Side-chain recognition between an antibody Fv and a PAS domain-containing protein

The target, a PAS domain-containing protein from an Anaerolineae bacterium, had this sequence, possibly one domain of the whole: MTHKADLLTSFFDNADAVMYMKDGQGHFIMVNRRAAELAGLSQEELVGKTSYDLVPKDEADRVSAVDQKVRETRAPLNFKDKLTLPSGEVTLLDHKFPVSIDGYPNAIGGIAIVISE

The starting binder was this Fv: VH: EVQLQESGPSLVKPSQTLSLTCSVTGDSEKVFMLSWIRKFPGNKLEYMGYILYSGSTLYHPSLKSRISITRDTSKNQYYLQLNSVTTEDTATYYCASGALKVWGAGTTVTVSS VL: DIVLTQSPATLSVTPGDSVSLSCRASQSVSSYLHWYQQKSHESPRLLIKYASTLLSGIPSRFSGSGSGTDFTLSINSVETEDFGMYFCQQSSSSPRTFGGGTKLEIK

Backbone model:
Amino acid sequence: MTHKADLLTSFFDNADAVMYMKDGQGHFIMVNRRAAELAGLSQEELVGKTSYDLVPKDEADRVSAVDQKVRETRAPLNFKDKLTLPSGEVTLLDHKFPVSIDGYPNAIGGIAIVISE
Amino acid sequence: EVQLQESGPSLVKPSQTLSLTCSVTGDSEKVFMLSWIRKFPGNKLEYMGYILYSGSTLYHPSLKSRISITRDTSKNQYYLQLNSVTTEDTATYYCASGALKVWGAGTTVTVSS
Amino acid sequence: DIVLTQSPATLSVTPGDSVSLSCRASQSVSSYLHWYQQKSHESPRLLIKYASTLLSGIPSRFSGSGSGTDFTLSINSVETEDFGMYFCQQSSSSPRTFGGGTKLEIK
């Protein structure tokens, strides 16, 4: 258990991809190091935040609409979006998918590749 | 580019409220996190807190009962309010954007009778 | 609070010398450690983010290394413009904290 958890944490935090999970209300419940770097926050600080904390309202509205579509369809989807983050403007290719976790109904996960910044 | 400039009183009496303004010029639409930092005599730096685009704040625990960080997006201004100051609050106060890449010039505040 | 201990407190050197400044964290900050320079009468200037990433416009004689608890800022061939204060800062845990600084001064 401890060794496997250490391997997963190392993989998660050393990936050059943005990785996260959000609850059904859009709060981050898990984020990797790369996600935190782009947000300009620590991983600890980013947990509990939403897109509305990080990007302009129109950008956050787009992200929330895509998240909601994943929740409603219960199917993964990809989208490309340009976001104005505290660390700067980035273009992401984001793969979002539903996640089943006890205690977090309608959770979603995401993996995003930075394709320009 | 973004430029930051602090303004406010240089002298405040003990027990009063210190109020500072950080004015943003240039690409102000790119400031989504604004931090306040202070430097004490003797070169000690303290991160006081931040405000995010949403208005959400995080404060240093030792200041949480006395500090307020707010903003007015229509004026591109951010505000620091520190209540019940003492001489130990004498410092140079900075605002800084994002990951502390862009800093204002700083404003020195002396708390003295 | 995570305490960052910088050493030495003062480093006296001649231009052209190469130096290393130490920052030690009281617990792991992973790679969430940043380096700033502050010259007299100026604001802090971010030099290195996330332990080793040199900011655009910062001379290549500056470099950073380390992870976890032990970090180093290196200046290869100090120039006269480099004298001043150097601070490390962690963003791993709240509250964010700064080290006490190293003063780089001319011998």
């Amino acid at each position: 258990m401890t060794h496997k958890a250490d391997l997963l944490t190392s993989f998660f935090d050393n990936a050059d991809a943005v990785m996260y999970m959000k609850d059904g209300q859009g709060h981050f419940i898990m984020v990797n190091r790369r996600a935190a770097e782009l947000a300009g926050l620590s991983q600890e600080e980013l947990v509990g935040k939403t897109s509305y904390d990080l990007v302009p309202k129109d950008e956050a509205d787009r992200v929330s609409a895509v998240d909601q579509k994943v929740r409603e369809t219960r199917a993964p989807l990809n989208f490309k979006d340009k976001l104005t983050l505290p660390s700067g403007e980035v273009t992401l290719l984001d793969h979002k998918f539903p996640v089943s976790i006890d205690g977090y109904p309608n959770a979603i996960g995401g993996i995003a590749i930075v394709i320009s910044e | 580019e973004v430029q930051l400039q602090e303004s406010g009183p240089s002298l405040v009496k003990p027990s009063q409220t210190l109020s500072l303004t950080c004015s943003v010029t240039g690409d102000s639409e790119k400031v989504f996190m604004l931090s306040w930092i202070r430097k004490f005599p003797g070169n000690k730096l303290e991160y006081m807190g931040y405000i995010l685009y949403s208005g959400s704040t995080l404060y240093h625990p030792s200041l949480k009962s006395r500090i307020s960080i707010t903003r007015d997006t229509s004026k591109n201004q951010y505000y620091l309010q520190l209540n019940s100051v003492t001489t130990e609050d004498t410092a140079t106060y900075y605002c800084a954007s994002g990951a502390l890449k862009v800093w204002g010039a700083g404003t020195t505040v002396t708390v003295s009778s | 609070d995570i305490v960052l201990t910088q050493s030495p407190a003062t480093l006296s050197v001649t231009p052209g010398d190469s130096v290393s400044l130490s920052c030690r964290a009281s617990q792991s900050v992973s790679s969430y450690l940043h380096w700033y320079q502050q010259k007299s009468h100026e604001s802090p200037r971010l030099l290195i983010k996330y332990a080793s990433t040199l900011l655009s416009g910062i001379p290549s004689r500056f470099s950073g290394s380390g992870s976890g608890t032990d970090f180093t800022l290196s200046i290869n061939s100090v120039e006269t413009e480099d004298f001043g204060m150097y601070f490390c800062q962690q963003s791993s845990s709240s509250p964010r904290t700064f080290g006490g600084g190293t003063k780089l001064e001319i011998k």

The site combined helical residues, including R33, E37, E45 and D53, with loops around L41, P56 and P86. VH faced mainly the nonpolar loop residues, together with E45 and D53, while VL reached R33, E37, G40, Q43 and E45. All structures and outcomes were computed rather than measured, with each change judged from its predicted interface. Numbering is sequential along each chain, not by an antibody convention. Each design was compared with the template, the best design up to that point.

The first design combined Y to F at VL position 50 with R to Q at VL position 96. The predicted interface was far less stable. Y50 had rested against target E37, while R96 had formed a salt bridge with target E45 and a hydrogen bond to the G40 backbone. Glutamine cannot form that salt bridge, but the new complex was too uncertain to apportion the loss.

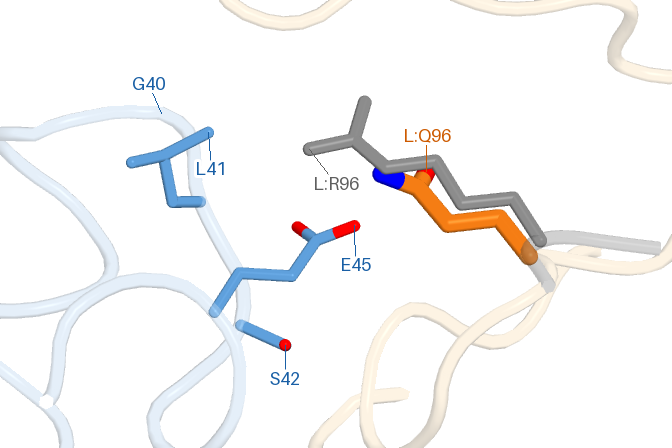
R to Q at VL position 96 near target G40 and E45, with the old side chain gray, the new one orange and the target blue. The close-ups each come from a single predicted structure, whose polar contacts are dashed; the text counts only contacts that most of the models share.

The replacement of R to K at VL position 96 was likely a large setback, and no reliable binding geometry emerged. Lysine kept the positive charge, which suggested that arginine's longer reach and multiple hydrogen-bond donors were needed to engage target G40 and E45 together.

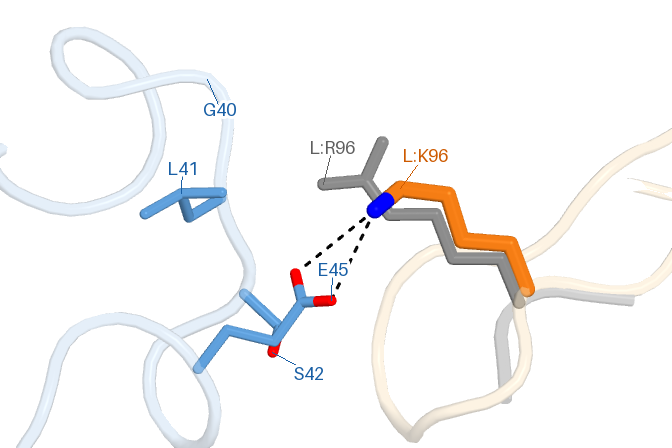
R to K at VL position 96 near target G40 and E45.

Taken together, S to R at VL position 94 and R to H at VL position 96 were predicted to disfavor binding strongly. S94 had only grazed target E44 and E45, and neither new side chain could be placed with confidence. Histidine is short and mostly uncharged, and an arginine two positions away apparently did not compensate.

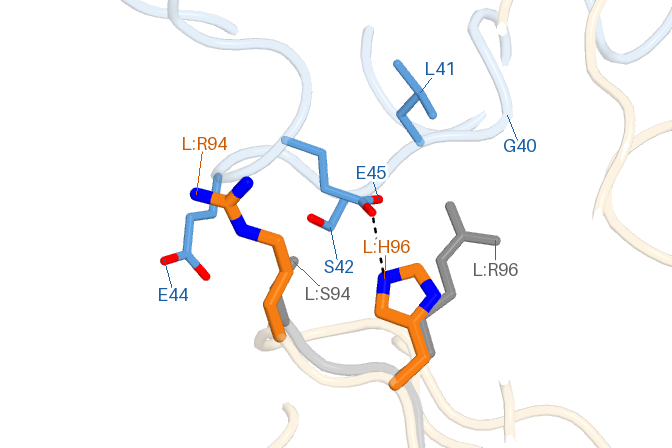
S to R at VL position 94 and R to H at VL position 96 near target G40, E44 and E45.

Relative to the template, L to K at VH position 52 with Y to E at VL position 50 made the predicted interaction much weaker. L52 had lain against target L41 and K49, and Y50 against E37. Each replacement could have brought like charges together, although the unsettled model left this an inference.

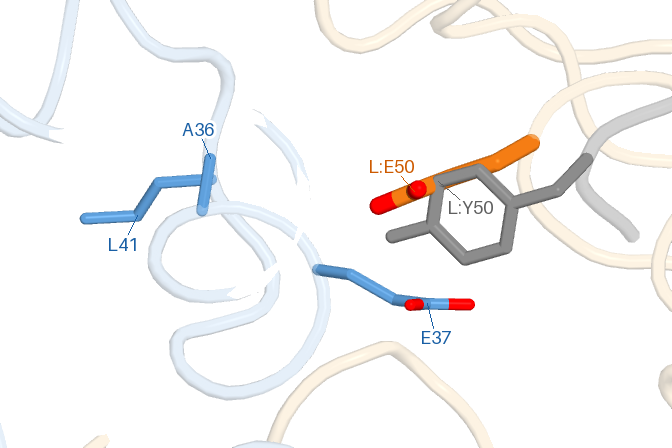
Y to E at VL position 50 near target A36 and E37.

The binder was next altered by F to Y at VH position 32 and L to N at VH position 58. Its predicted grip stayed about the same. Y32 kept the contacts with target P56 and T84 and added P86, whereas N58 largely withdrew from E45. Either both changes were minor or they offset each other.

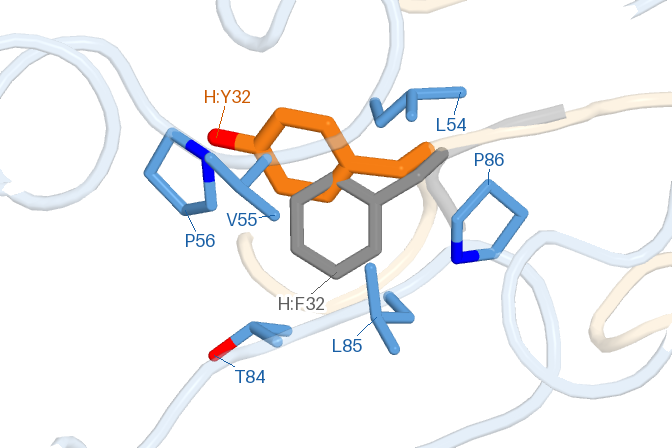
F to Y at VH position 32 near target P56, T84 and P86.

After L to F at VH position 52, the modelled interface was far less stable, with no dependable arrangement of the partners. The space beside target L41 and K49 may have suited a compact aliphatic group better than a rigid ring or the earlier lysine.

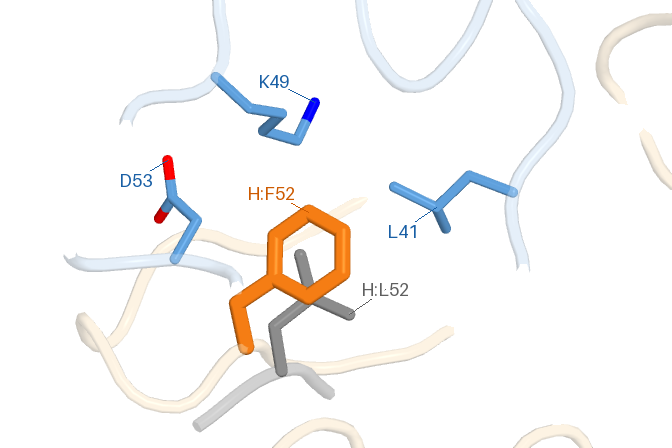
L to F at VH position 52 near target L41 and K49.

The replacement of Y to G at VH position 50 was likely a setback. The ring had covered target L41 and E45, and glycine presumably left a gap, though the resulting structure was uncertain.

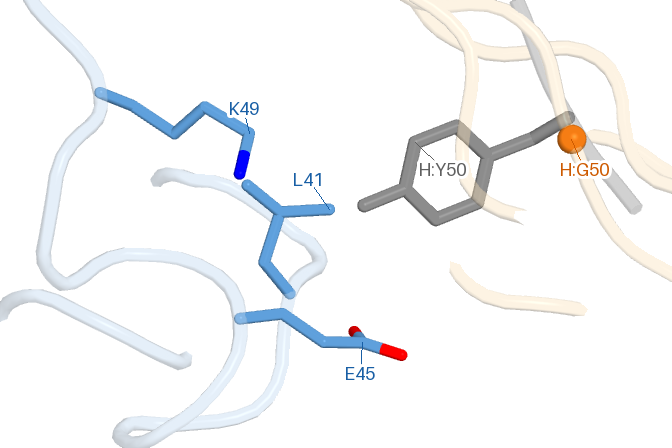
Y to G at VH position 50 near target L41 and E45.

On its own, S to Y at VL position 92 appeared to disfavor predicted binding. Serine had only brushed target S42 and E44. The new complex was poorly defined, but a bulky ring may have crowded this edge of the site.

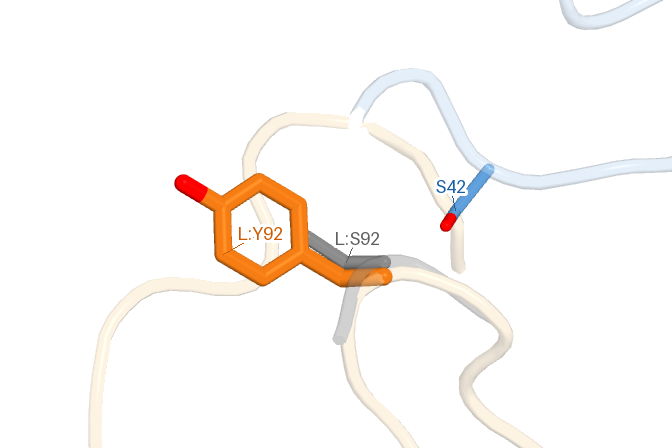
S to Y at VL position 92 near target S42.

Compared with the template, F to L at VH position 32 made the predicted interaction stronger. Phenylalanine had met target P56 and T84, and leucine also reached V55, L85 and P86. A branched side chain seemed to nestle between the two loops better than a flat ring. Although VL S30 lost its hydrogen bond to target R33, this design became the template.

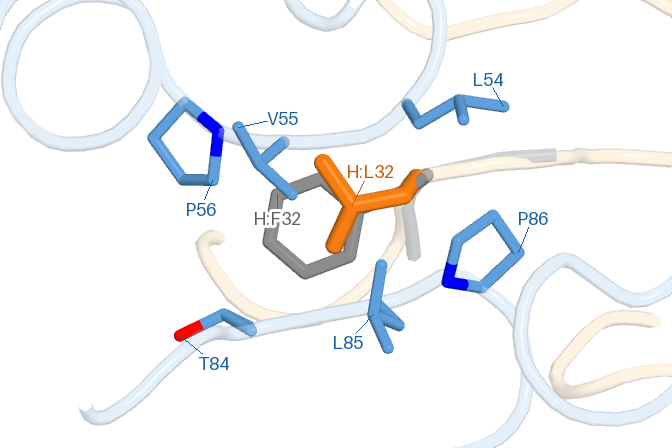
F to L at VH position 32 among target V55, P56, T84, L85 and P86.

The binder was then altered by S to D at VL position 92, and its computed grip was essentially unchanged. Aspartate merely skimmed target S42, so the position seemed to accept a small side chain without profiting from its charge. Serine was retained.

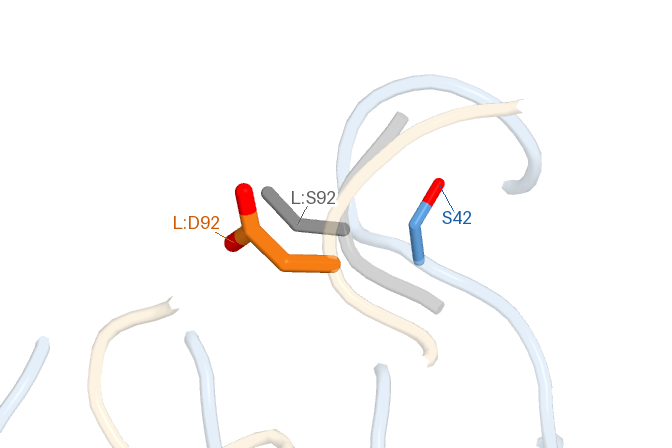
S to D at VL position 92 near target S42.

After S to A at VL position 94, the modelled interface was about as stable as before. Serine had made no consistent contact, and alanine only grazed target E45. VH Y50 gained a hydrogen bond to E45 without evident benefit, and the template stood.

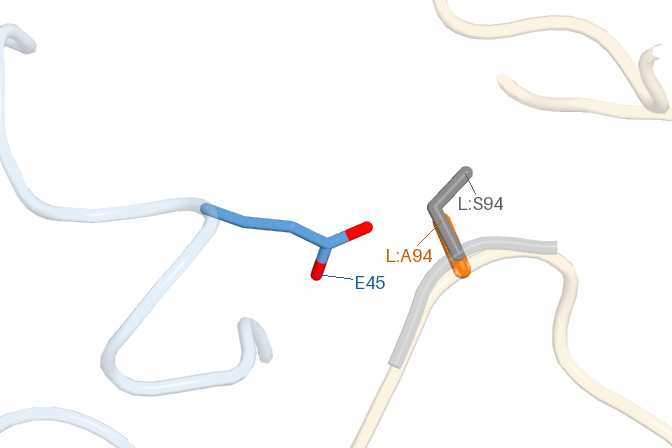
S to A at VL position 94 near target E45.

The combination of L to I at VH position 32, S to D at VL position 30 and S to A at VL position 94 was likely an improvement. I32 exchanged target V55 for L54 and kept the other loop contacts. D30 stayed at the fringe of target R33, and A94 made no lasting contact. Elsewhere, VH A99 gained a backbone hydrogen bond with target P86 and VH Y50 bonded to E45, while VH L58 left E45. No single replacement could be credited, though A94 alone had been neutral. All three entered the template.

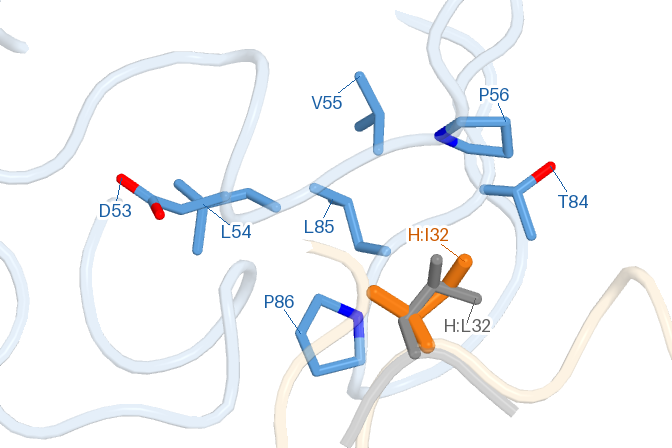
L to I at VH position 32 among target L54, V55, P56, T84, L85 and P86.

Together, I to L at VH position 32 and M to L at VH position 33 were predicted to disfavor binding strongly. L32 lost target L54, while L33 still touched P86. VH K30 lost its salt bridge with target E89, and VH A99 its contacts with P86 and S87. Because leucine had served well at position 32 before, suspicion fell on the loss of the flexible methionine, but that replacement was never tried alone.

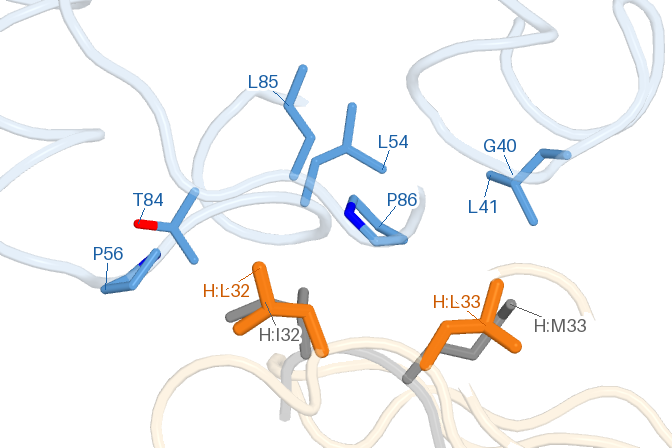
I to L at VH position 32 and M to L at VH position 33 near target L54, P56 and P86.

Relative to the template, S to P at VH position 54 weakened the predicted interaction. Proline still touched target D53 but, lacking both a hydroxyl and an amide hydrogen, could not keep serine's hydrogen bond to it. That loss probably explained the decline.

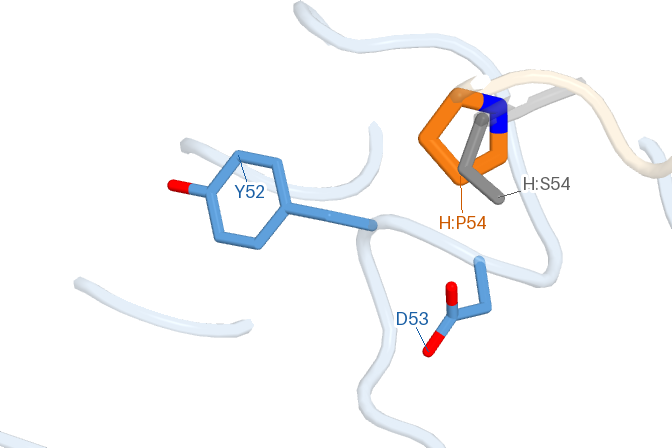
S to P at VH position 54 near target D53.

The binder was altered by A to E at VH position 99 and S to Y at VL position 31. Its predicted grip tightened. E99 stayed against target S87 but gave up the backbone bond with P86. Y31 kept serine's hydrogen bond to target E37, added one to the R33 backbone, and lay against both residues. VL D30 formed a salt bridge with R33, and VH M33 and L52 gained contacts with target L41 and D53, respectively. VL Y32 and Y50 lost a contact with target A36 and a backbone bond to E37, respectively. The contacts pointed toward Y31, but the two replacements were not separated, and both were kept.

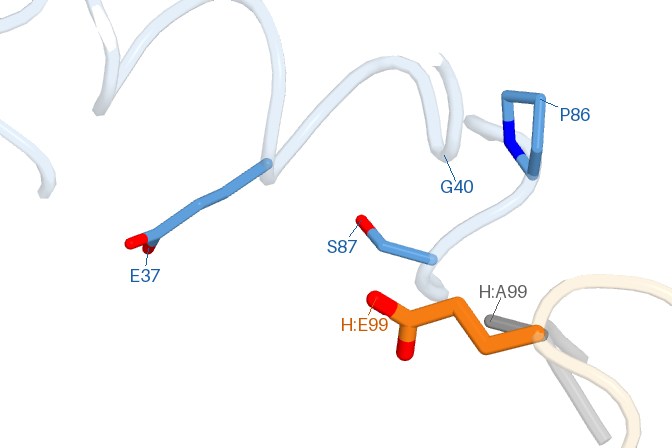
A to E at VH position 99 near target P86 and S87.

This design was the best overall, with a confidently modelled interface predicted to be far better than the starting one. It carried VH I32 and E99 and VL D30, Y31 and A94: VH: EVQLQESGPSLVKPSQTLSLTCSVTGDSEKVIMLSWIRKFPGNKLEYMGYILYSGSTLYHPSLKSRISITRDTSKNQYYLQLNSVTTEDTATYYCASGELKVWGAGTTVTVSS VL: DIVLTQSPATLSVTPGDSVSLSCRASQSVDYYLHWYQQKSHESPRLLIKYASTLLSGIPSRFSGSGSGTDFTLSINSVETEDFGMYFCQQSSSAPRTFGGGTKLEIK

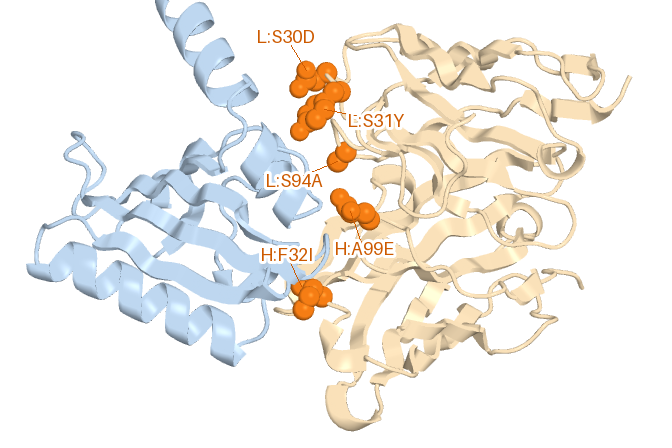
The final complex, with the target pale blue, the binder pale orange and the side chains that differ from the start as orange spheres.

For this target, the predictions favored arginine at VL 96, spanning target G40 and E45, and a branched aliphatic residue at VH 32, between the P56 and P86 loops. They favored tyrosine at VH 50 and leucine at VH 52 near target L41 and K49, and a hydrogen-bond donor at VH 54 for D53. With support only from combined replacements, they also favored methionine at VH 33, and aspartate at VL 30 with tyrosines at VL 31 and 50 along the R33 and E37 helix. They argued against exchanging VL R96, even for lysine, and against glycine at VH 50, proline at VH 54, or an aromatic ring at VH 52 or VL 92.